Student: A helical tyrosine stands out at this site on the sulfur relay protein TusC from Methylomonas koyamae, with a nanobody's CDR2 gathered around it.

The target sequence is: MKSFLFVMRRPPHSGVGLAESLDALLTAAAFDQRVAVLWLDDGVLQLLAQQQPESLALKDTSAIFTALELYEVTELYLERESLQERGLVPEDLILPVRLVGRREINALIGGFAVAVPD

The starting nanobody is: QVKLEESGGGLVQAGRSLRLSCAASEHFSSFIFMGWFRQAPGKERESVAVILIRSGATSYADSVKGRFTISRDNAKKTLYLQMNSLKPEDTAVYYCAALARDDLDALSWGQGTQVTVSS

This is the structural model for those sequences.
């Protein structure tokens, strides 16, 4: 078993950044690897609602969170300062994350065998 | 907008098999994953089986492993669920769902098809 940290730094302007990384991380989890995700810098913008009408949100959970739960990916981290610098609060995000201070980021990354950038 | 339409539900005796189909309005390359979910009366909707479109990797609920098989036909834009060795506990409305690559906020859902397993 290897441990993978998927590090999301790029904004959603490509339209495939989060989707591409989600493919890769869910595949790693499907083959019983330890998978975690870290959003920081402009990557936090990937977690903003794009154009979602509220009537399609069944039972309170985002589609991304549903996918992560299906594959037991529960270690979801986000750099606190990246939100603050962009005028965002955790309530703006489409999934729950554990906030991590910038001073802790290097230690977090170092705790995984592989860091996969977006 | 993605449209999903389930078919193949019905009444079936325990121990028998049933195959569900889900026709999609878009090519599967538009999706990160597709899957089958079910909701029994008085219970929350639960995942049954999912497939990642790019890699083909599958995941199953423990309660259906070894009995149910998810598969697809890309040319027909159709997702399947082969349900073998059915049990009364499998009775539920079965839903097809997809996560579109260009809309990660919510799953797209079909209207559901009823499966009833009699003992």
């Amino acid at each position: 078993m290897k441990s993978f940290l998927f590090v999301m730094r790029r904004p959603p302007h490509s339209g495939v950044g989060l989707a591409e990384s989600l493919d890769a991380l869910l595949t790693a989890a499907a083959f019983d690897q330890r998978v975690a995700v870290l959003w920081l810098d402009d990557g936090v913008l990937q977690l903003l609602a794009q154009q979602q009408p509220e009537s399609l949100a069944l039972k309170d959970t985002s589609a991304i969170f549903t996918a992560l739960e299906l594959y037991e990916v529960t270690e979801l981290y986000l750099e606190r300062e990246s939100l603050q610098e962009r005028g965002l609060v955790p309530e703006d995000l489409i999934l729950p994350v554990r906030l991590v201070g910038r001073r802790e980021i290097n230690a977090l990354i170092g705790g995984f065998a592989v860091a996969v950038p977006d | 907008q993605v449209k999903l339409e389930e078919s193949g539900g019905g009444l079936v005796q325990a121990g028998r098999s049933l195959r569900l189909s889900c026709a999609a309005s878009e090519h599967f390359s538009s999706f990160i994953f597709m899957g089958w979910f079910r909701q029994a009366p008085g219970k929350e909707r639960e995942s049954v089986a999912v497939i990642l479109i790019r890699s083909g990797a599958t995941s199953y609920a423990d309660s259906v492993k070894g009995r149910f098989t998810i598969s697809r036909d890309n040319a027909k834009k159709t997702l399947y669920l082969q349900m073998n060795s059915l049990k009364p506990e499998d009775t539920a409305v079965y839903y097809c769902a997809a996560l579109a690559r260009d809309d990660l906020d919510a799953l797209s859902w079909g209207q559901g098809t009823q499966v009833t397993v009699s003992s």

How should I read the designs?

Tutor: Every structure and outcome here is a computed prediction, not a laboratory measurement. That tyrosine is target Y71, numbering sequentially along each chain rather than by an antibody scheme. Edits are always made to the best binder so far, the parent sequence.

Student: Binder A57 grazes target A30 and Y71, while D103 has no steady partner. Which direction does binding move with A57S and D103P?

Tutor: Sharply downward, in the prediction. No reliable pose emerges, so contacts cannot explain the drop or say which edit causes it.

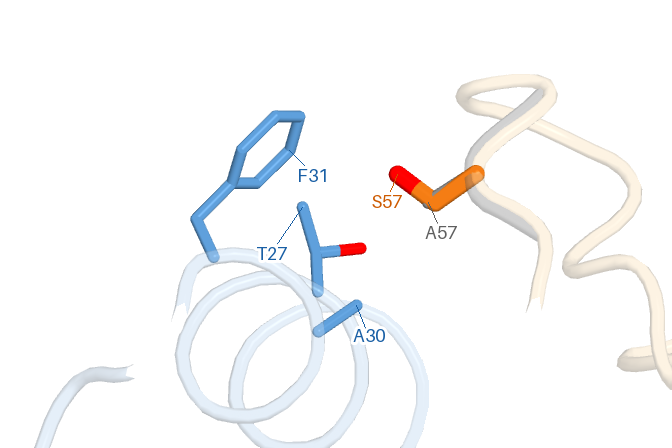
A57S, laid onto the parent's pose, with the old side chain gray, the new one orange, and target T27, A30 and F31 blue. The close-ups each come from a single predicted structure, whose polar contacts are dashed; the text counts only contacts that most of the models share.

Student: In CDR3, D105 rests on target A49 and hydrogen-bonds to the Q50 and Q51 backbone. Does D105G favour or disfavour binding?

Tutor: It is predicted to do neither, so the parent sequence stays. Glycine only brushes target A63, suggesting that the aspartate's contacts add little overall.

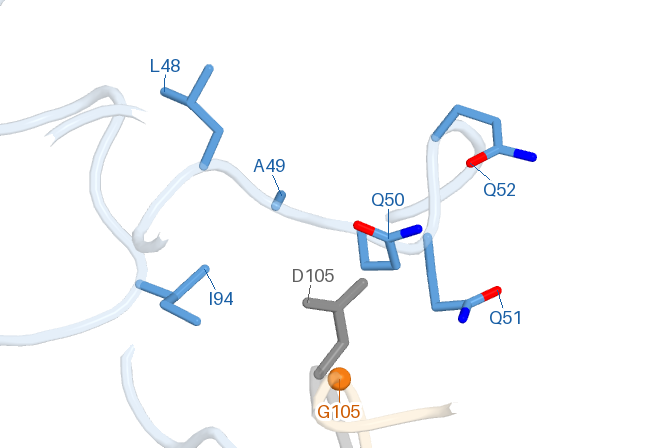
D105G beside target A49, Q50 and Q51.

Student: In CDR2, V50 lies against target L70 and Y71, and A57 skims A30 and Y71. Could V50I with A57Y weaken the interaction?

Tutor: Yes, it is expected to. Binder I50 keeps target Y71 but loses L70, while Y57 meets target A30 and F31 and bonds to the A30 backbone. The extra bulk at either position may disturb the fit.

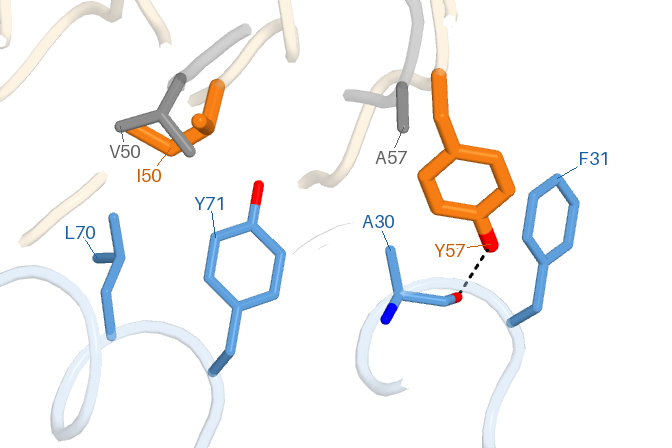
A57Y and V50I with target A30, F31, L70 and Y71.

Student: Binder F28, in CDR1, has no stable contact; in CDR3, A106 grazes target L56 and A63, and L107 sits on A63. Do F28L, A106S and L107F reduce affinity?

Tutor: No, they raise predicted affinity and are carried forward. Binder F107 covers target A63 and T66, while L28 and S106 gain nothing. Binder A57 and S59 also gain hydrogen bonds to target Y71 and L70, respectively. The ring's wider reach is a plausible cause, though it is not isolated.

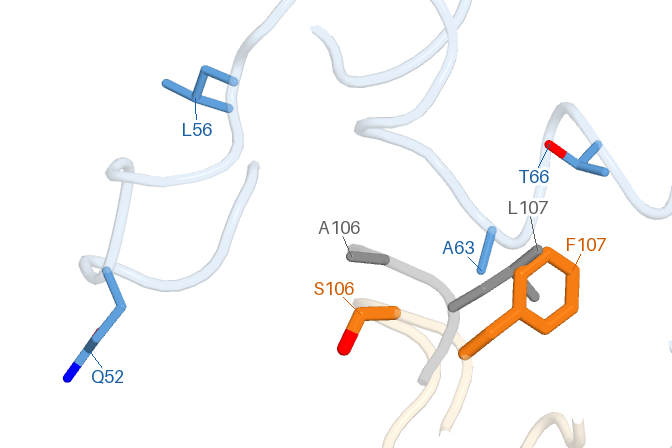
L107F and A106S near target L56, A63 and T66.

Student: In CDR1, F33 touches target A67 and L70, and binder D105 now leans on target Q50. Which way does binding move with F33L and D105Y?

Tutor: Upward, as modelled, making this the parent sequence. Binder L33 meets target Y71. Y105 lies against target Q50, I64 and I94 and hydrogen-bonds to the Q46 backbone. Tyrosine may suit that partly greasy, partly polar patch, but F33L could share the credit.

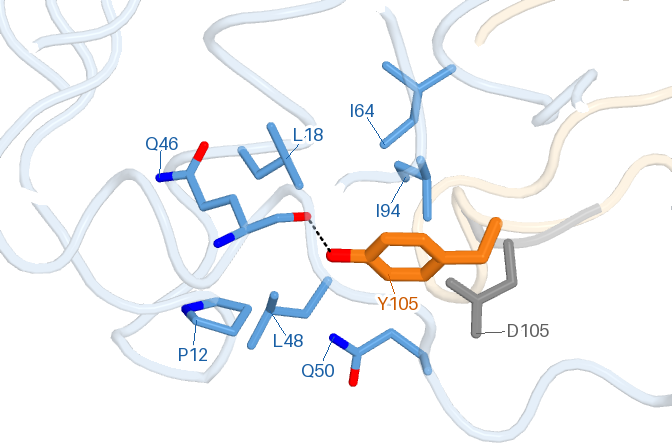
D105Y among target Q46, Q50, I64 and I94.

Student: In CDR2, S59 bonds to the target's L70 backbone and touches Y71. Does S59V, with Y105N removing that new tyrosine, favour or disfavour binding?

Tutor: Neither, by prediction, and the parent sequence stands. Binder V59 keeps target Y71 without the hydrogen bond, and N105 merely brushes target Q50 and A63. The contacts don't explain the tie: valine may compensate, or the tyrosine may matter less than it appears to.

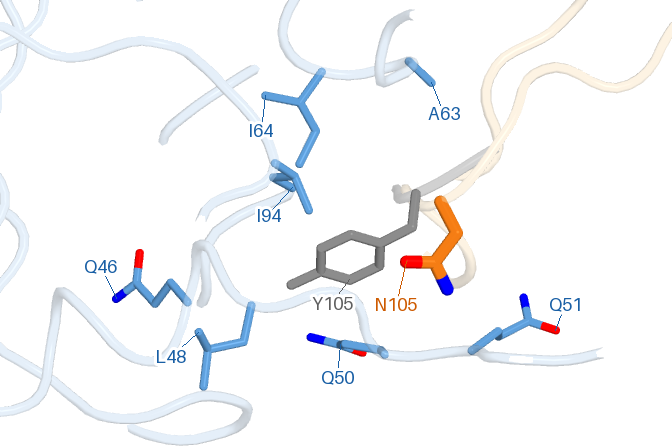
Y105N with target Q46, Q50, A63 and I64.

Student: In CDR2, I51 hardly reaches target Y71, while binder Y105 has its bond to target Q46. Could I51F with Y105F weaken the interaction?

Tutor: Yes, weaker binding is predicted. Binder F51 finds no steady partner. F105 keeps target Q50 and I94 and gains a backbone bond with A63, but loses Q46 and I64. Binder L33 and V50 also lose contacts around target Y71. Either the missing hydroxyl or the bulk at 51 could be responsible.

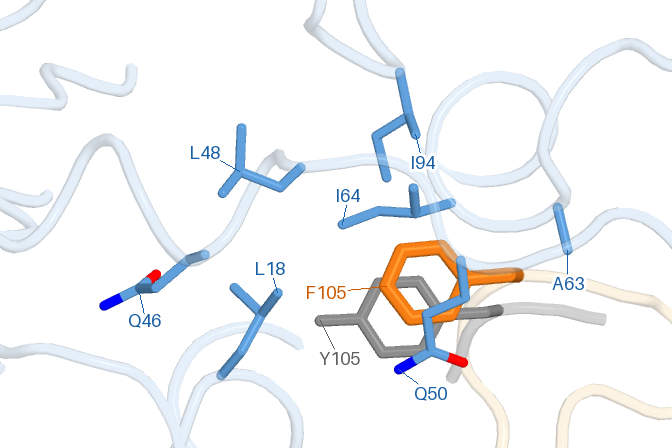
Y105F with target Q46, Q50, A63, I64 and I94.

Student: R54 in CDR2 and R101 in CDR3 both form salt bridges with target E20 and D23. Do R54N and R101A reduce affinity?

Tutor: No, computed affinity stays about level, and the edits are not kept. Binder N54 hydrogen-bonds to target D23, and A101 grazes target A19. Perhaps the salt bridges barely repay the cost of taking charges out of water.

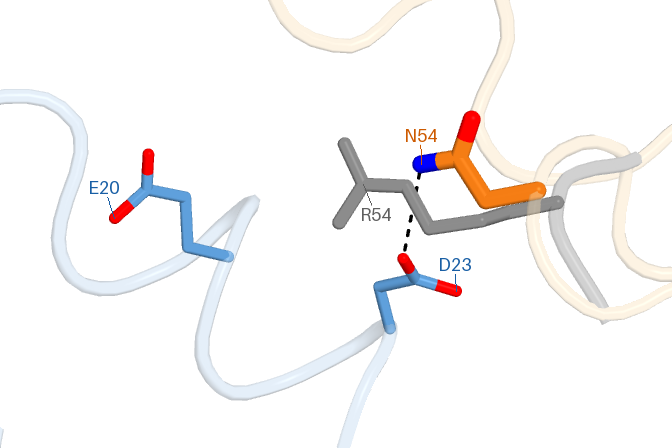
R54N beside target E20 and D23.

Student: Binder Y105 occupies the target's I64 patch, S106 skims target A63, and F107 covers A63 and T66. Where does binding go with Y105D, S106P and F107L?

Tutor: Far downward in the prediction, and the pose shifts. Binder D105 and P106 hold no steady contact, and L107 retains only target A63. Losing the rings while proline constrains the backbone may unseat CDR3.

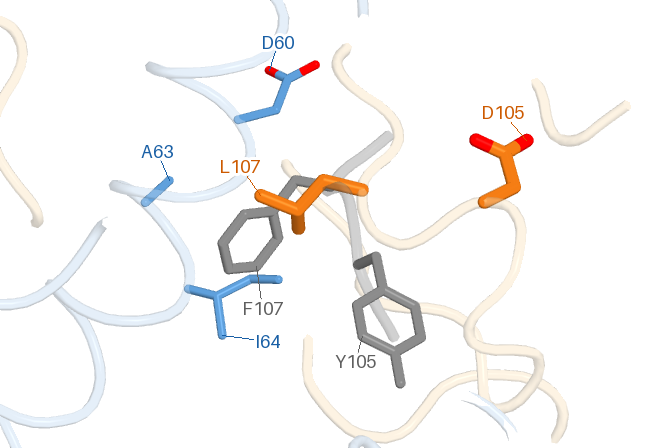
Y105D and F107L near target D60, A63 and I64, with the old binder laid onto the new pose.

Student: Binder L33 touches target Y71, L52 spans target L26, T27 and Y71, and S55 bonds to T27. Do L33V, L52Q and S55K favour or disfavour binding?

Tutor: They strongly disfavour modelled binding. Binder Q52 hydrogen-bonds to target D23 and T27, but V33 and K55 make only glancing contact. New polar bonds apparently cannot replace the lost hydrophobic packing, though the edits' effects are entangled.

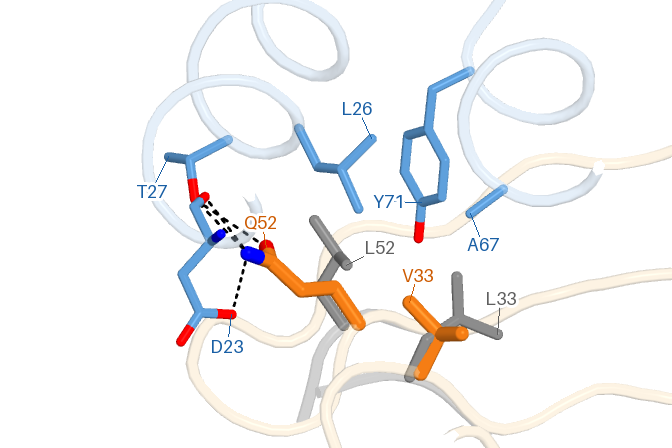
L52Q and L33V with target D23, L26, T27 and Y71.

Student: In CDR1, I32 rests against target A19, L22 and D23. Could I32L weaken the interaction?

Tutor: Unlikely; it is predicted to strengthen it, and joins the parent sequence. Binder L32 keeps target L22 and D23 but leaves A19, while binder S55 gains packing against target T27 and L104 loses target I64. Leucine's branching may fit this helix better, although the contacts alone don't explain the gain.

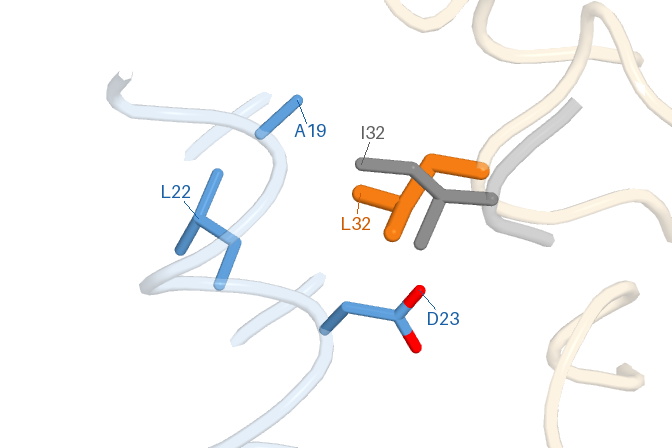
I32L against target A19, L22 and D23.

Student: Binder L32 sits on target L22 and D23. In CDR2, I51 and T58 graze target Y71, and T58 also A30. Do L32I, I51M and T58I reduce affinity?

Tutor: Yes, predicted affinity falls. Binder I32 regains target A19, while M51 and I58 only skim Y71. Undoing the helpful leucine is the simplest explanation, though the other edits may contribute.

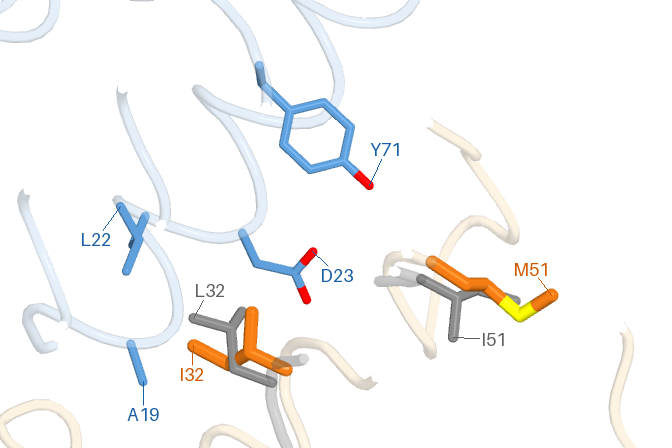
L32I and I51M with target A19, L22, D23 and Y71.

Student: Which direction does binding move with T58V alone, given that threonine's light touch on target A30 and Y71?

Tutor: Nowhere; the prediction stays about flat, so threonine remains. Valine still brushes target Y71 and is similar in shape, suggesting the hydroxyl matters little.

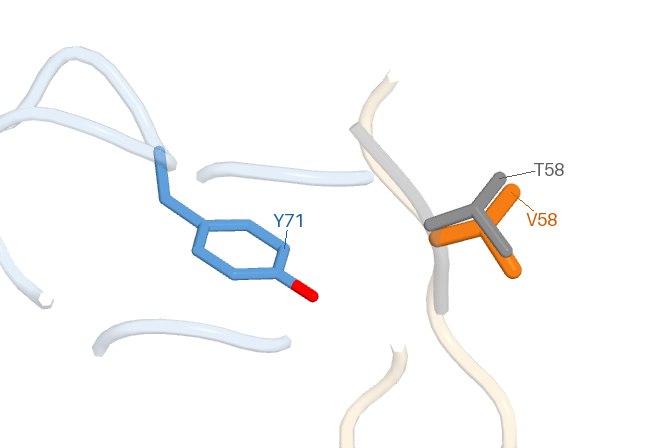
T58V near target Y71.

Student: Binder L32 touches target L22 and D23, R54 pairs with target E20 and D23, and Y105 reaches target Q46, Q50, I64 and I94. Do L32H, R54K and Y105H favour or disfavour binding?

Tutor: They are predicted to disfavour it greatly. Binder H32 adds a hydrogen bond to target D23, K54 touches D23 without salt bridges, and H105 holds only target Q50. Polar histidines may serve these partly hydrophobic patches poorly, but no edit can be singled out.

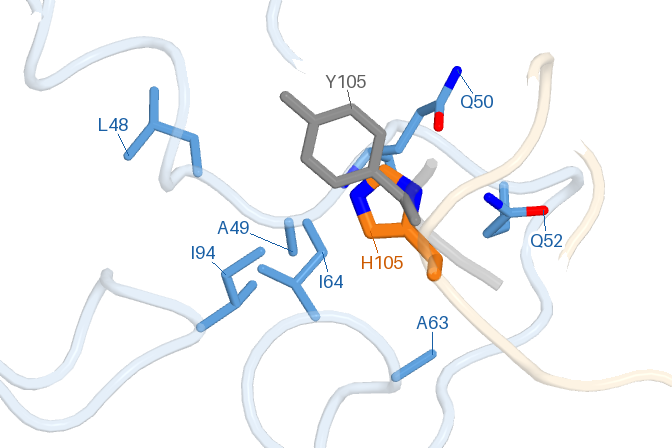
Y105H with target Q50, I64 and I94.

Student: In CDR3, L99 grazes target A63 and A67, and L104 nestles against target L18, A19 and L22. Could L99Y with L104F weaken the interaction?

Tutor: Yes, a large loss is expected. The pose moves: binder Y99 meets target I64, which Y105 loses, and F104 only brushes target Q50. The larger rings probably do not fit the earlier arrangement.

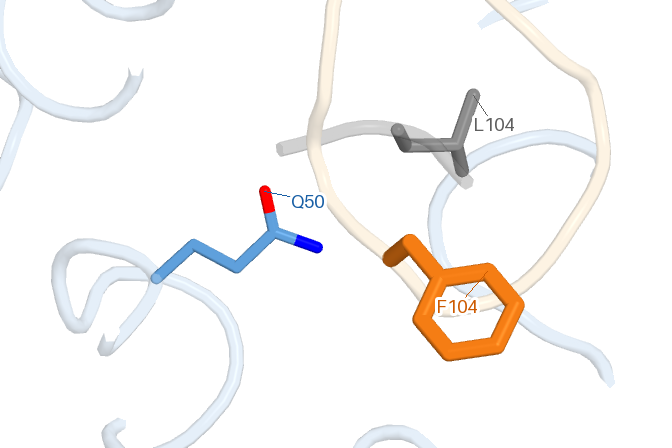
L104F near target Q50, with the old binder laid onto the new pose.

Student: Binder L33 leans on target Y71, and the backbone of binder A57 hydrogen-bonds to it. Do L33T and A57W reduce affinity?

Tutor: Yes, they lower computed affinity. Binder T33 bonds to target Y71 and W57 reaches target A30 and F31, but loses its Y71 bond. Binder L52 and S55 also let go of target T27. Tryptophan may displace CDR2, though 57 is never edited alone, and even serine there appears in a poorer design.

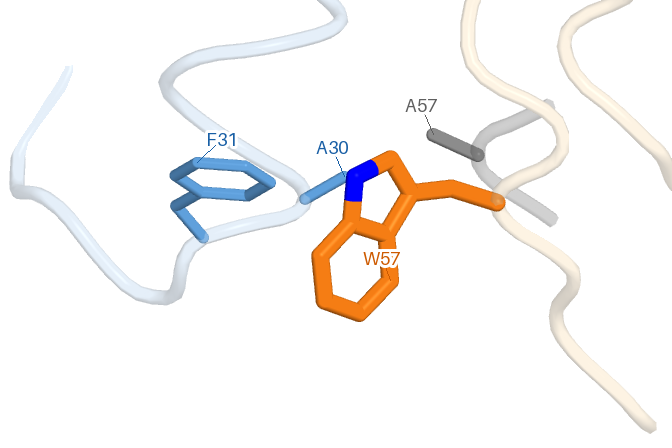
A57W beside target A30 and F31.

Student: Which design is best overall?

Tutor: The one carrying F28L, I32L, F33L, D105Y, A106S and L107F. It is predicted to bind far better than the start, with a confidently modelled interface.

Its sequence is: QVKLEESGGGLVQAGRSLRLSCAASEHLSSFLLMGWFRQAPGKERESVAVILIRSGATSYADSVKGRFTISRDNAKKTLYLQMNSLKPEDTAVYYCAALARDDLYSFSWGQGTQVTVSS

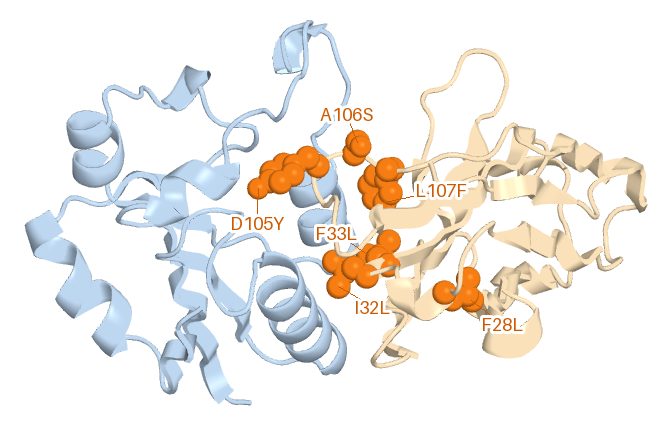
The final complex, with the target pale blue, the binder pale orange, and side chains that differ from the start as orange spheres.

Student: What does this target want from a binder?

Tutor: The predictions favour well-fitted hydrophobic side chains against its helices. Binder L32 and L104 cover the area around target L22, while binder L33, V50 and L52 surround target Y71, supported by hydrogen bonds from the binder's small S55, A57 and S59. In CDR3, they favour phenylalanine at 107 over target A63 and T66, and tyrosine at 105 between target Q46 and I64, although a design with asparagine there ties. Only leucine at 32 shows its benefit in isolation.

The binder's arginine salt bridges and the hydroxyl at 58 appear dispensable. With the caution that these edits come in groups, the predictions argue against prolines at 103 or 106, rings at 57, 99 or 104, and polar replacements for the leucines at 32, 33 and 52, even when they add hydrogen bonds.